# Fitting two helices around a tryptophan

A tryptophan on a loop was the most distinctive residue of this binding site, on a DUF1858 domain-containing protein from Methanobrevibacter. Facing it was a 73-residue minibinder that met the target with two helices. Every structure here was predicted, and every statement about binding was inferred from those predictions, with nothing measured.

Target sequence: MVEITSKTKYMDLLNEYPLLKTDLVKKNPKFGFLVTPMGKISLWESDLSEVSERAEMTVEDTVNLFIELVNSY

Starting binder: DENLTPEEKARDRATIRRALPEAEQQIRDTVAALRAAAGRIGEDVAARLIAEMTRFFAEAVRRFNELMRKLSQ

The two are predicted to dock like this:
Amino acid sequence: MVEITSKTKYMDLLNEYPLLKTDLVKKNPKFGFLVTPMGKISLWESDLSEVSERAEMTVEDTVNLFIELVNSY
Amino acid sequence: DENLTPEEKARDRATIRRALPEAEQQIRDTVAALRAAAGRIGEDVAARLIAEMTRFFAEAVRRFNELMRKLSQ
């Protein structure tokens, strides 16, 4: 089981769990641009703390959202 | 970044290089969809969303150029 923290790389999670592209948007529409090729460029090498800024969520809520979705797969 | 091997840098360059035309295509498709929806959502709303997307894409292009420069060292 991979541990997910605020330092976890966003693109690593999307590459490992392709369903995140769909499910993140379902949970929070602010992910709409972040799961696109624009998001891949903008968030290249970014961790979840940087993602939280773009999604306008707390770091804690962001990390928990990813944990929730990844554990459901 | 500084820990990447030359092979990893070349792989990342190729991945990022492919993402830009994908982002361009996705923006064209989304702009077309917004224009088609303009009667339902309002012309002013459609125009604002298109402008916002255009700004996000311009930012992604700047990041793209920055990443290409870094990955070519």

Besides that tryptophan, Trp44, the target offered nonpolar side chains at Phe33, Pro37, Met38 and Ile41, a hydroxyl at Thr36 and a negative charge at Glu45. Each mutant was built on, and compared with, the best design so far, called the template.

## Tryptophan in place of Ala60

Tryptophan in place of Ala60 was predicted to reduce affinity sharply. The alanine, on the binder's second helix, had rested against the target's Met38, and the mutant could not be placed on the target with confidence. A bulky indole probably did not fit where a methyl group had been.

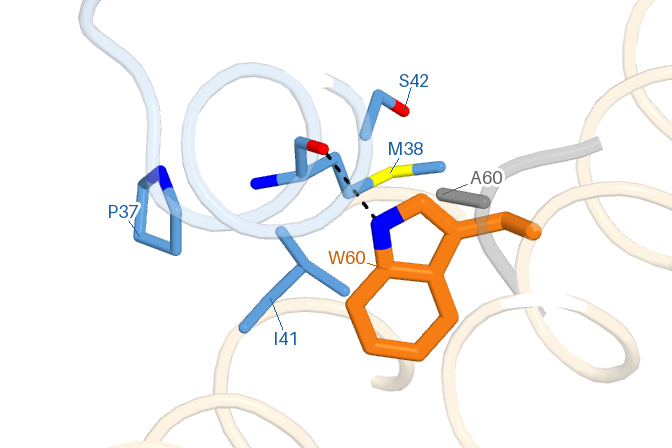
Tryptophan (orange) in place of the binder's Ala60 (gray), with the target's Pro37, Met38, Ile41 and Ser42 in blue. Throughout, dashed lines are the polar contacts of just the one model drawn; the discussion ignores those that don't recur across predictions.

## Lysine in place of Ala60

With lysine in place of Ala60, the modelled hold on the target was far looser. Again no reliable complex emerged. Lysine is more flexible than tryptophan, but its length and charge seemed ill suited to the space beside the target's Met38. Alanine stayed.

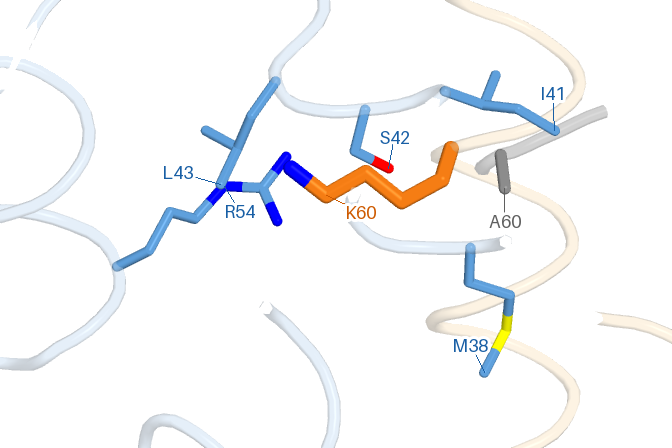
Lysine in place of Ala60, laid onto the template's pose, with the target's Met38, Ile41, Ser42, Leu43 and Arg54.

## Glycine in place of Ile16

Glycine in place of Ile16 was predicted to be highly detrimental to binding. The isoleucine, on the first helix, had leaned on the target's Trp44, and without it the binder's placement became uncertain. Glycine offers no side chain to cover the ring and also destabilizes helices, so either effect could have been responsible.

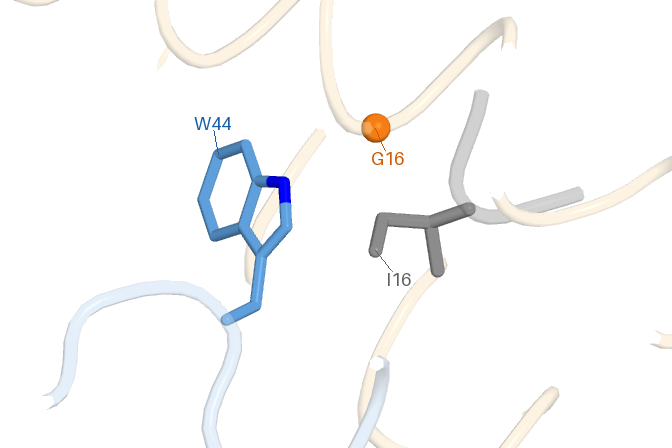
Glycine in place of Ile16, with the target's Trp44.

## Isoleucine in place of Leu4, arginine in place of Glu22

Isoleucine in place of Leu4, with arginine in place of Glu22, was computed to be strongly affinity-reducing. Leu4 lay in a loop with no lasting target contact, while Glu22, on the first helix, touched the target's Pro37. The mutant had no dependable binding mode. The charge reversal at the interface was the likelier cause, but neither substitution was tested alone.

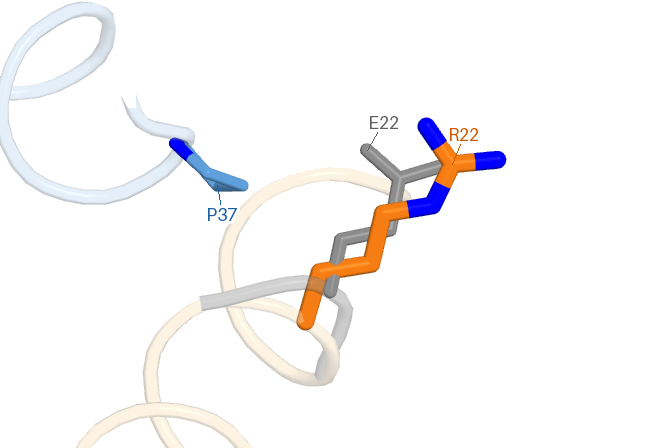
Arginine in place of Glu22, with the target's Pro37.

## Tryptophan in place of Ile16, histidine in place of Gln26

Tryptophan in place of Ile16 and histidine in place of Gln26 made a much weaker predicted binder. The original first-helix residues had met the target's Trp44 and Thr36, respectively, and the mutant found no convincing position. Either rigid ring might have been hard to accommodate, though the pairing left the cause open.

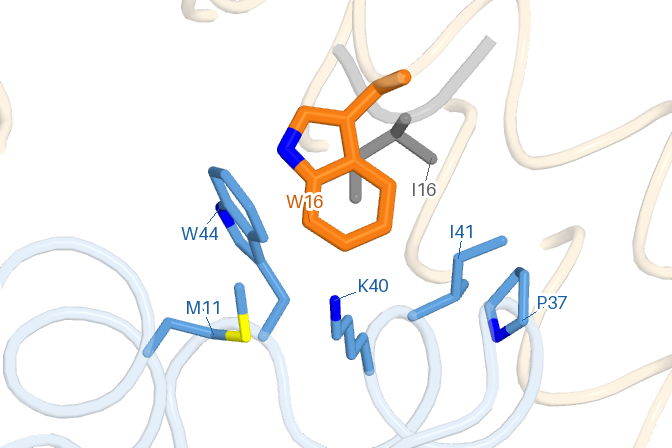
Tryptophan in place of Ile16, with the target's Met11, Pro37, Lys40, Ile41 and Trp44.

## Methionine in place of Thr15

Methionine in place of Thr15 was predicted to lower affinity greatly. The threonine, on the first helix, had bordered the target's Trp44, and the mutant's pose was too uncertain to read. Methionine often sits well against aromatic rings, so the contacts did not explain the loss. The starting design remained the template.

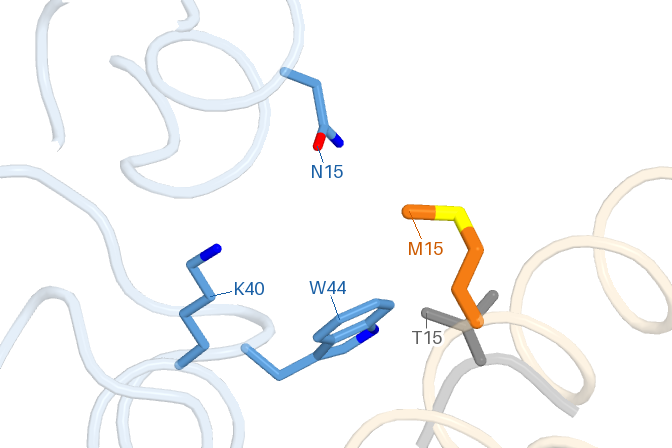
Methionine in place of Thr15, with the target's Asn15, Lys40 and Trp44.

## Leucine in place of both Ile16 and Phe56

With leucine in place of both Ile16 and Phe56, the predicted hold on the target was firmer. Each leucine kept its predecessor's target partner: Trp44 for position 16, and Phe33 for position 56 on the second helix.

The contacts changed elsewhere. The binder's Gln26 settled against the target's Met38 and gained hydrogen bonds to that residue's backbone and to Thr36. Meanwhile, the binder's Leu20 left the target's Ile41, and Arg63 lost its hydrogen bond to the backbone of Trp44. The helices may have shifted into a better fit. Both leucines went into the new template.

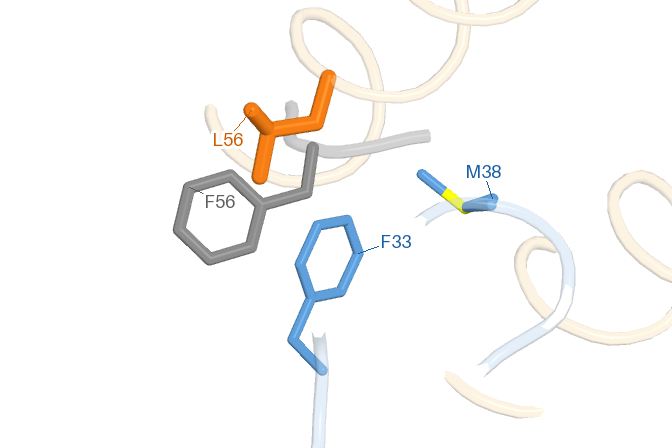
Leucine in place of Phe56, with the target's Phe33 and Met38.

## Alanine in place of Gln26

Applied to this template, alanine in place of Gln26 was predicted to be very damaging to binding. It removed the amide that had hydrogen-bonded to the target's Thr36 and Met38 backbone, and no trustworthy pose remained. Because hydrogen bonds are directional, these had plausibly helped align the largely nonpolar surfaces. Glutamine was retained.

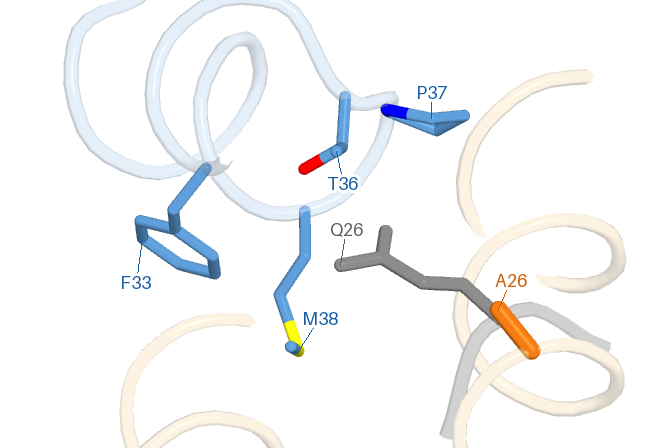
Alanine in place of Gln26, with the target's Phe33, Thr36, Pro37 and Met38.

## Leucine in place of Ala19

Leucine in place of Ala19 was computed to be strongly affinity-enhancing. From the first helix, alanine had reached only the target's Ile41. Leucine kept that contact and extended to Pro37, Lys40 and Trp44, apparently filling a hollow and burying more nonpolar surface. This mutant became the template.

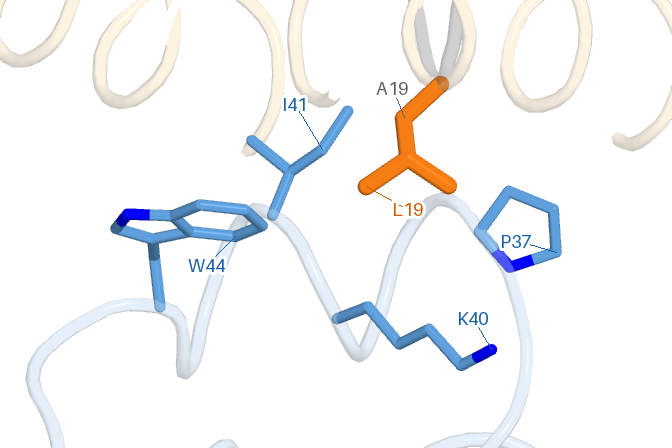
Leucine in place of Ala19, with the target's Pro37, Lys40, Ile41 and Trp44.

## Serine in place of Leu19, histidine in place of Arg63

Serine in place of Leu19, with histidine in place of Arg63, gave a weaker predicted binder. Serine touched only the target's Ile41. On the second helix, Arg63 had lain against Ile41 and formed a salt bridge with the target's Glu45, whereas histidine met only Ser42. Lost packing and lost charge pairing could both have contributed, and neither substitution was kept.

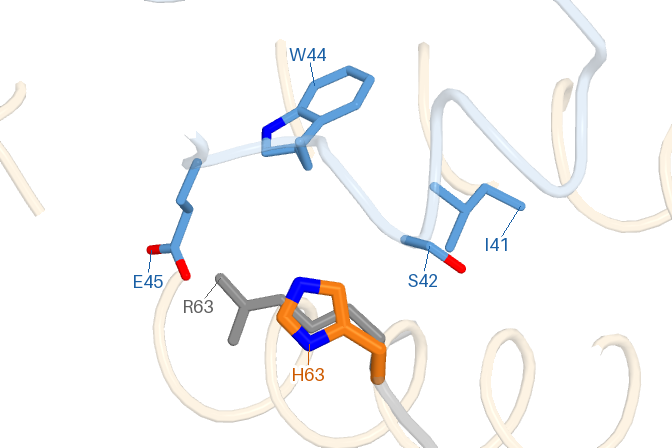
Histidine in place of Arg63, with the target's Ile41, Ser42, Trp44 and Glu45.

## Glutamate in place of Lys70

Glutamate in place of Lys70 was predicted to roughly preserve affinity. Near the end of the second helix, a salt bridge with the target's Glu45 gave way to a pair of neighbouring negative charges. The contacts alone suggested a penalty, but water may have screened the charges there. The template kept its lysine.

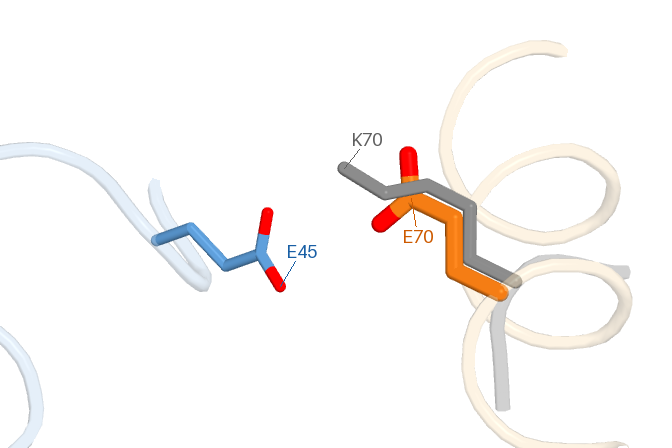
Glutamate in place of Lys70, with the target's Glu45.

## Serine in place of Asp12, alanine in place of Leu56

With serine in place of Asp12 and alanine in place of Leu56, the modelled hold was neither clearly firmer nor looser. On the first helix, serine only grazed the target's Trp44, where aspartate had rested against it. Alanine still reached the target's Phe33. Neither larger side chain seemed essential, and the template was unchanged.

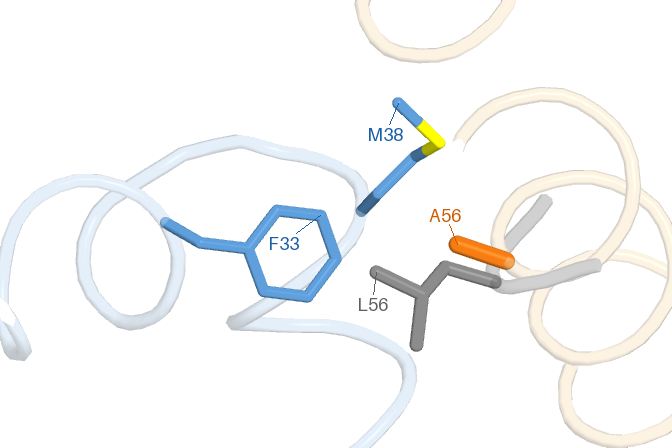
Alanine in place of Leu56, with the target's Phe33 and Met38.

## Lysine in place of Arg63

Lysine in place of Arg63 produced a stronger predicted binder. It preserved the contact with the target's Ile41 and the salt bridge with Glu45, and added packing against Ser42 and Glu45. The slimmer side chain may have followed this surface more closely than arginine's broad, flat tip. Although the binder's Glu66 now lay near the like-charged Glu45, the mutant became the template.

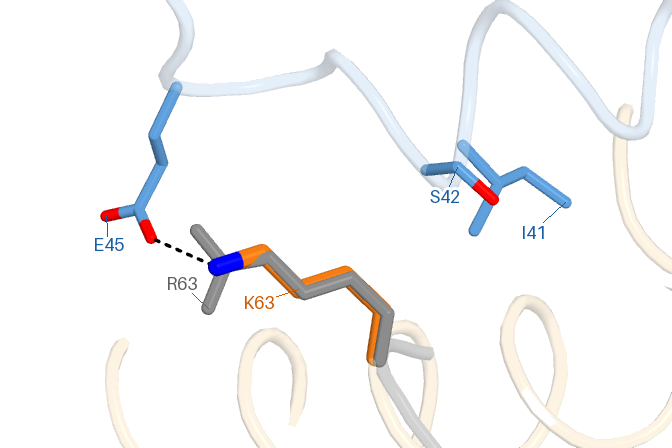
Lysine in place of Arg63, with the target's Ile41, Ser42 and Glu45.

## Lysine in place of Leu16

Lysine in place of Leu16 was predicted to be severely detrimental to binding. Lysine still touched the target's Trp44, but the ring's other binder neighbours changed: Asp12 and Thr15 lost contact, while Phe64 and Met68 on the second helix gained it. Phe64 also met the target's Ile41. A charge in this nonpolar spot probably forced a poorer arrangement, so the new contacts were no sign of a better fit. Leucine stayed.

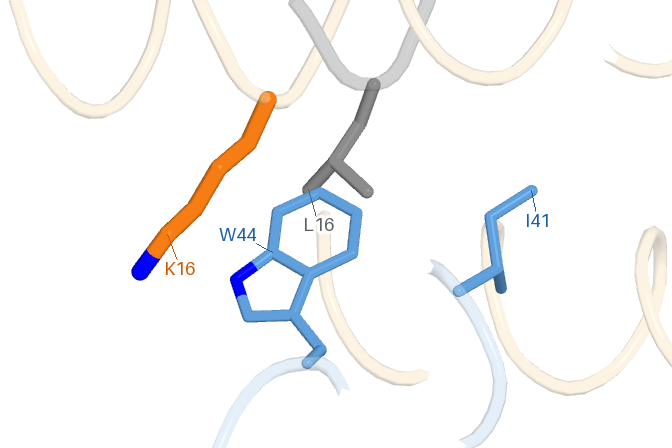
Lysine in place of Leu16, with the target's Ile41 and Trp44.

## Methionine in place of Leu19

Methionine in place of Leu19 was computed to be about affinity-neutral. It reached the same target residues as leucine: Pro37, Lys40, Ile41 and Trp44. Nonpolar bulk of this size appeared to matter more than its exact shape. With no clear gain, the template kept leucine.

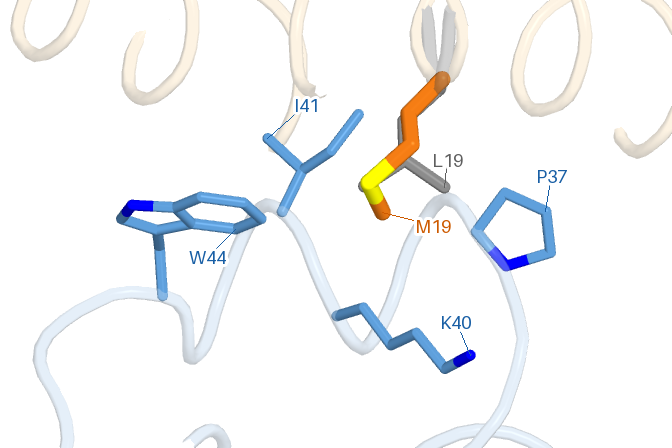
Methionine in place of Leu19, with the target's Pro37, Lys40, Ile41 and Trp44.

## Serine in place of Leu56

Serine in place of Leu56 gave a binder predicted to be about as effective as the template. Even this small polar residue stayed in touch with the target's Phe33. A salt bridge between the binder's Glu59 and the target's Arg54 disappeared at no evident cost. The substitution was not carried forward.

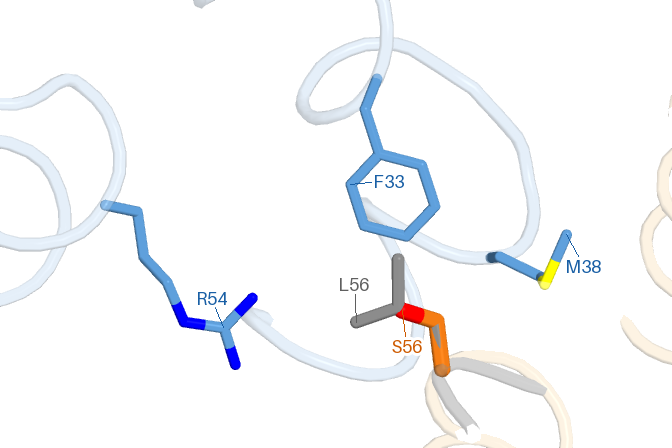
Serine in place of Leu56, with the target's Phe33, Met38 and Arg54.

## Aspartate in place of Glu22, phenylalanine in place of Leu56

Aspartate in place of Glu22, with phenylalanine in place of Leu56, was predicted to reduce affinity. The two positions still met the target's Pro37 and Phe33, respectively. The bridge from the binder's Glu59 to the target's Arg54 was lost, but the previous mutant had tolerated that. Extra bulk at 56 or shorter reach at 22 might have mattered, though the contacts did not settle it. The template stood.

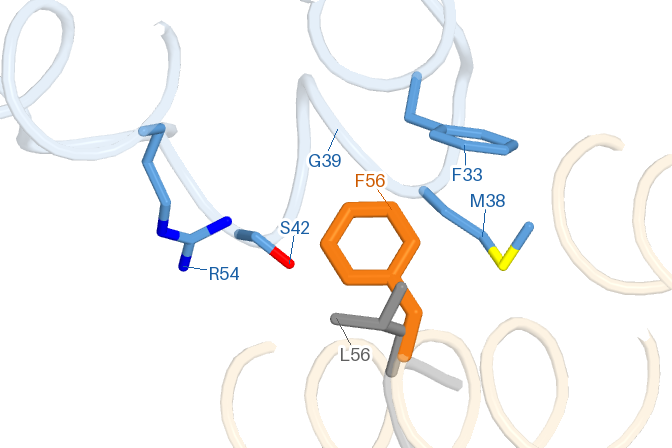
Phenylalanine in place of Leu56, with the target's Phe33, Met38, Gly39, Ser42 and Arg54.

## The final design and what the target wanted

The best design carried leucine in place of Ile16, Ala19 and Phe56, and lysine in place of Arg63. It had a confidently modelled interface and was predicted to bind far better than the start.

Final binder: DENLTPEEKARDRATLRRLLPEAEQQIRDTVAALRAAAGRIGEDVAARLIAEMTRLFAEAVRKFNELMRKLSQ

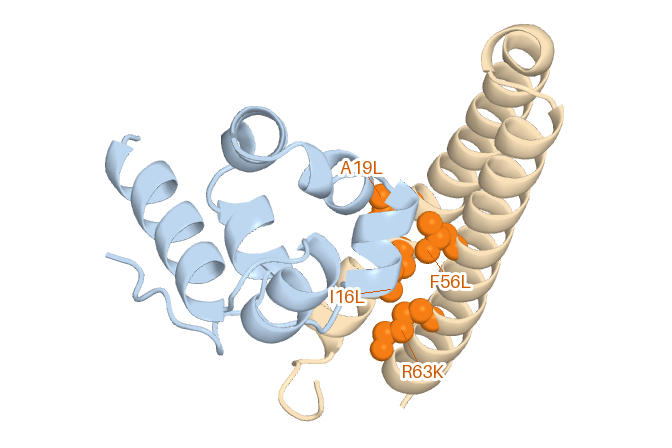
The final complex, with the target in pale blue, the binder in pale orange and the side chains that differ from the start as orange spheres.

The predictions favored a nonpolar core on the binder's first helix: leucine at 16 against the target's Trp44, and leucine or methionine at 19, spanning Pro37, Lys40, Ile41 and Trp44. They also favored glutamine at 26, hydrogen-bonded to the target's Thr36 and Met38 backbone. On the second helix, they preferred a small alanine at 60 against the target's Met38 and Ile41, and lysine at 63 paired with its Glu45.

Other binder positions were more forgiving, with 56 accepting leucine, alanine or serine, and 70 accepting either charge. The predictions argued against bulky or long charged residues at 60, glycine or lysine at 16, methionine at 15 and alanine at 26. Replacing Glu22 or restoring phenylalanine at 56 also looked unfavorable, though that evidence came only from paired substitutions.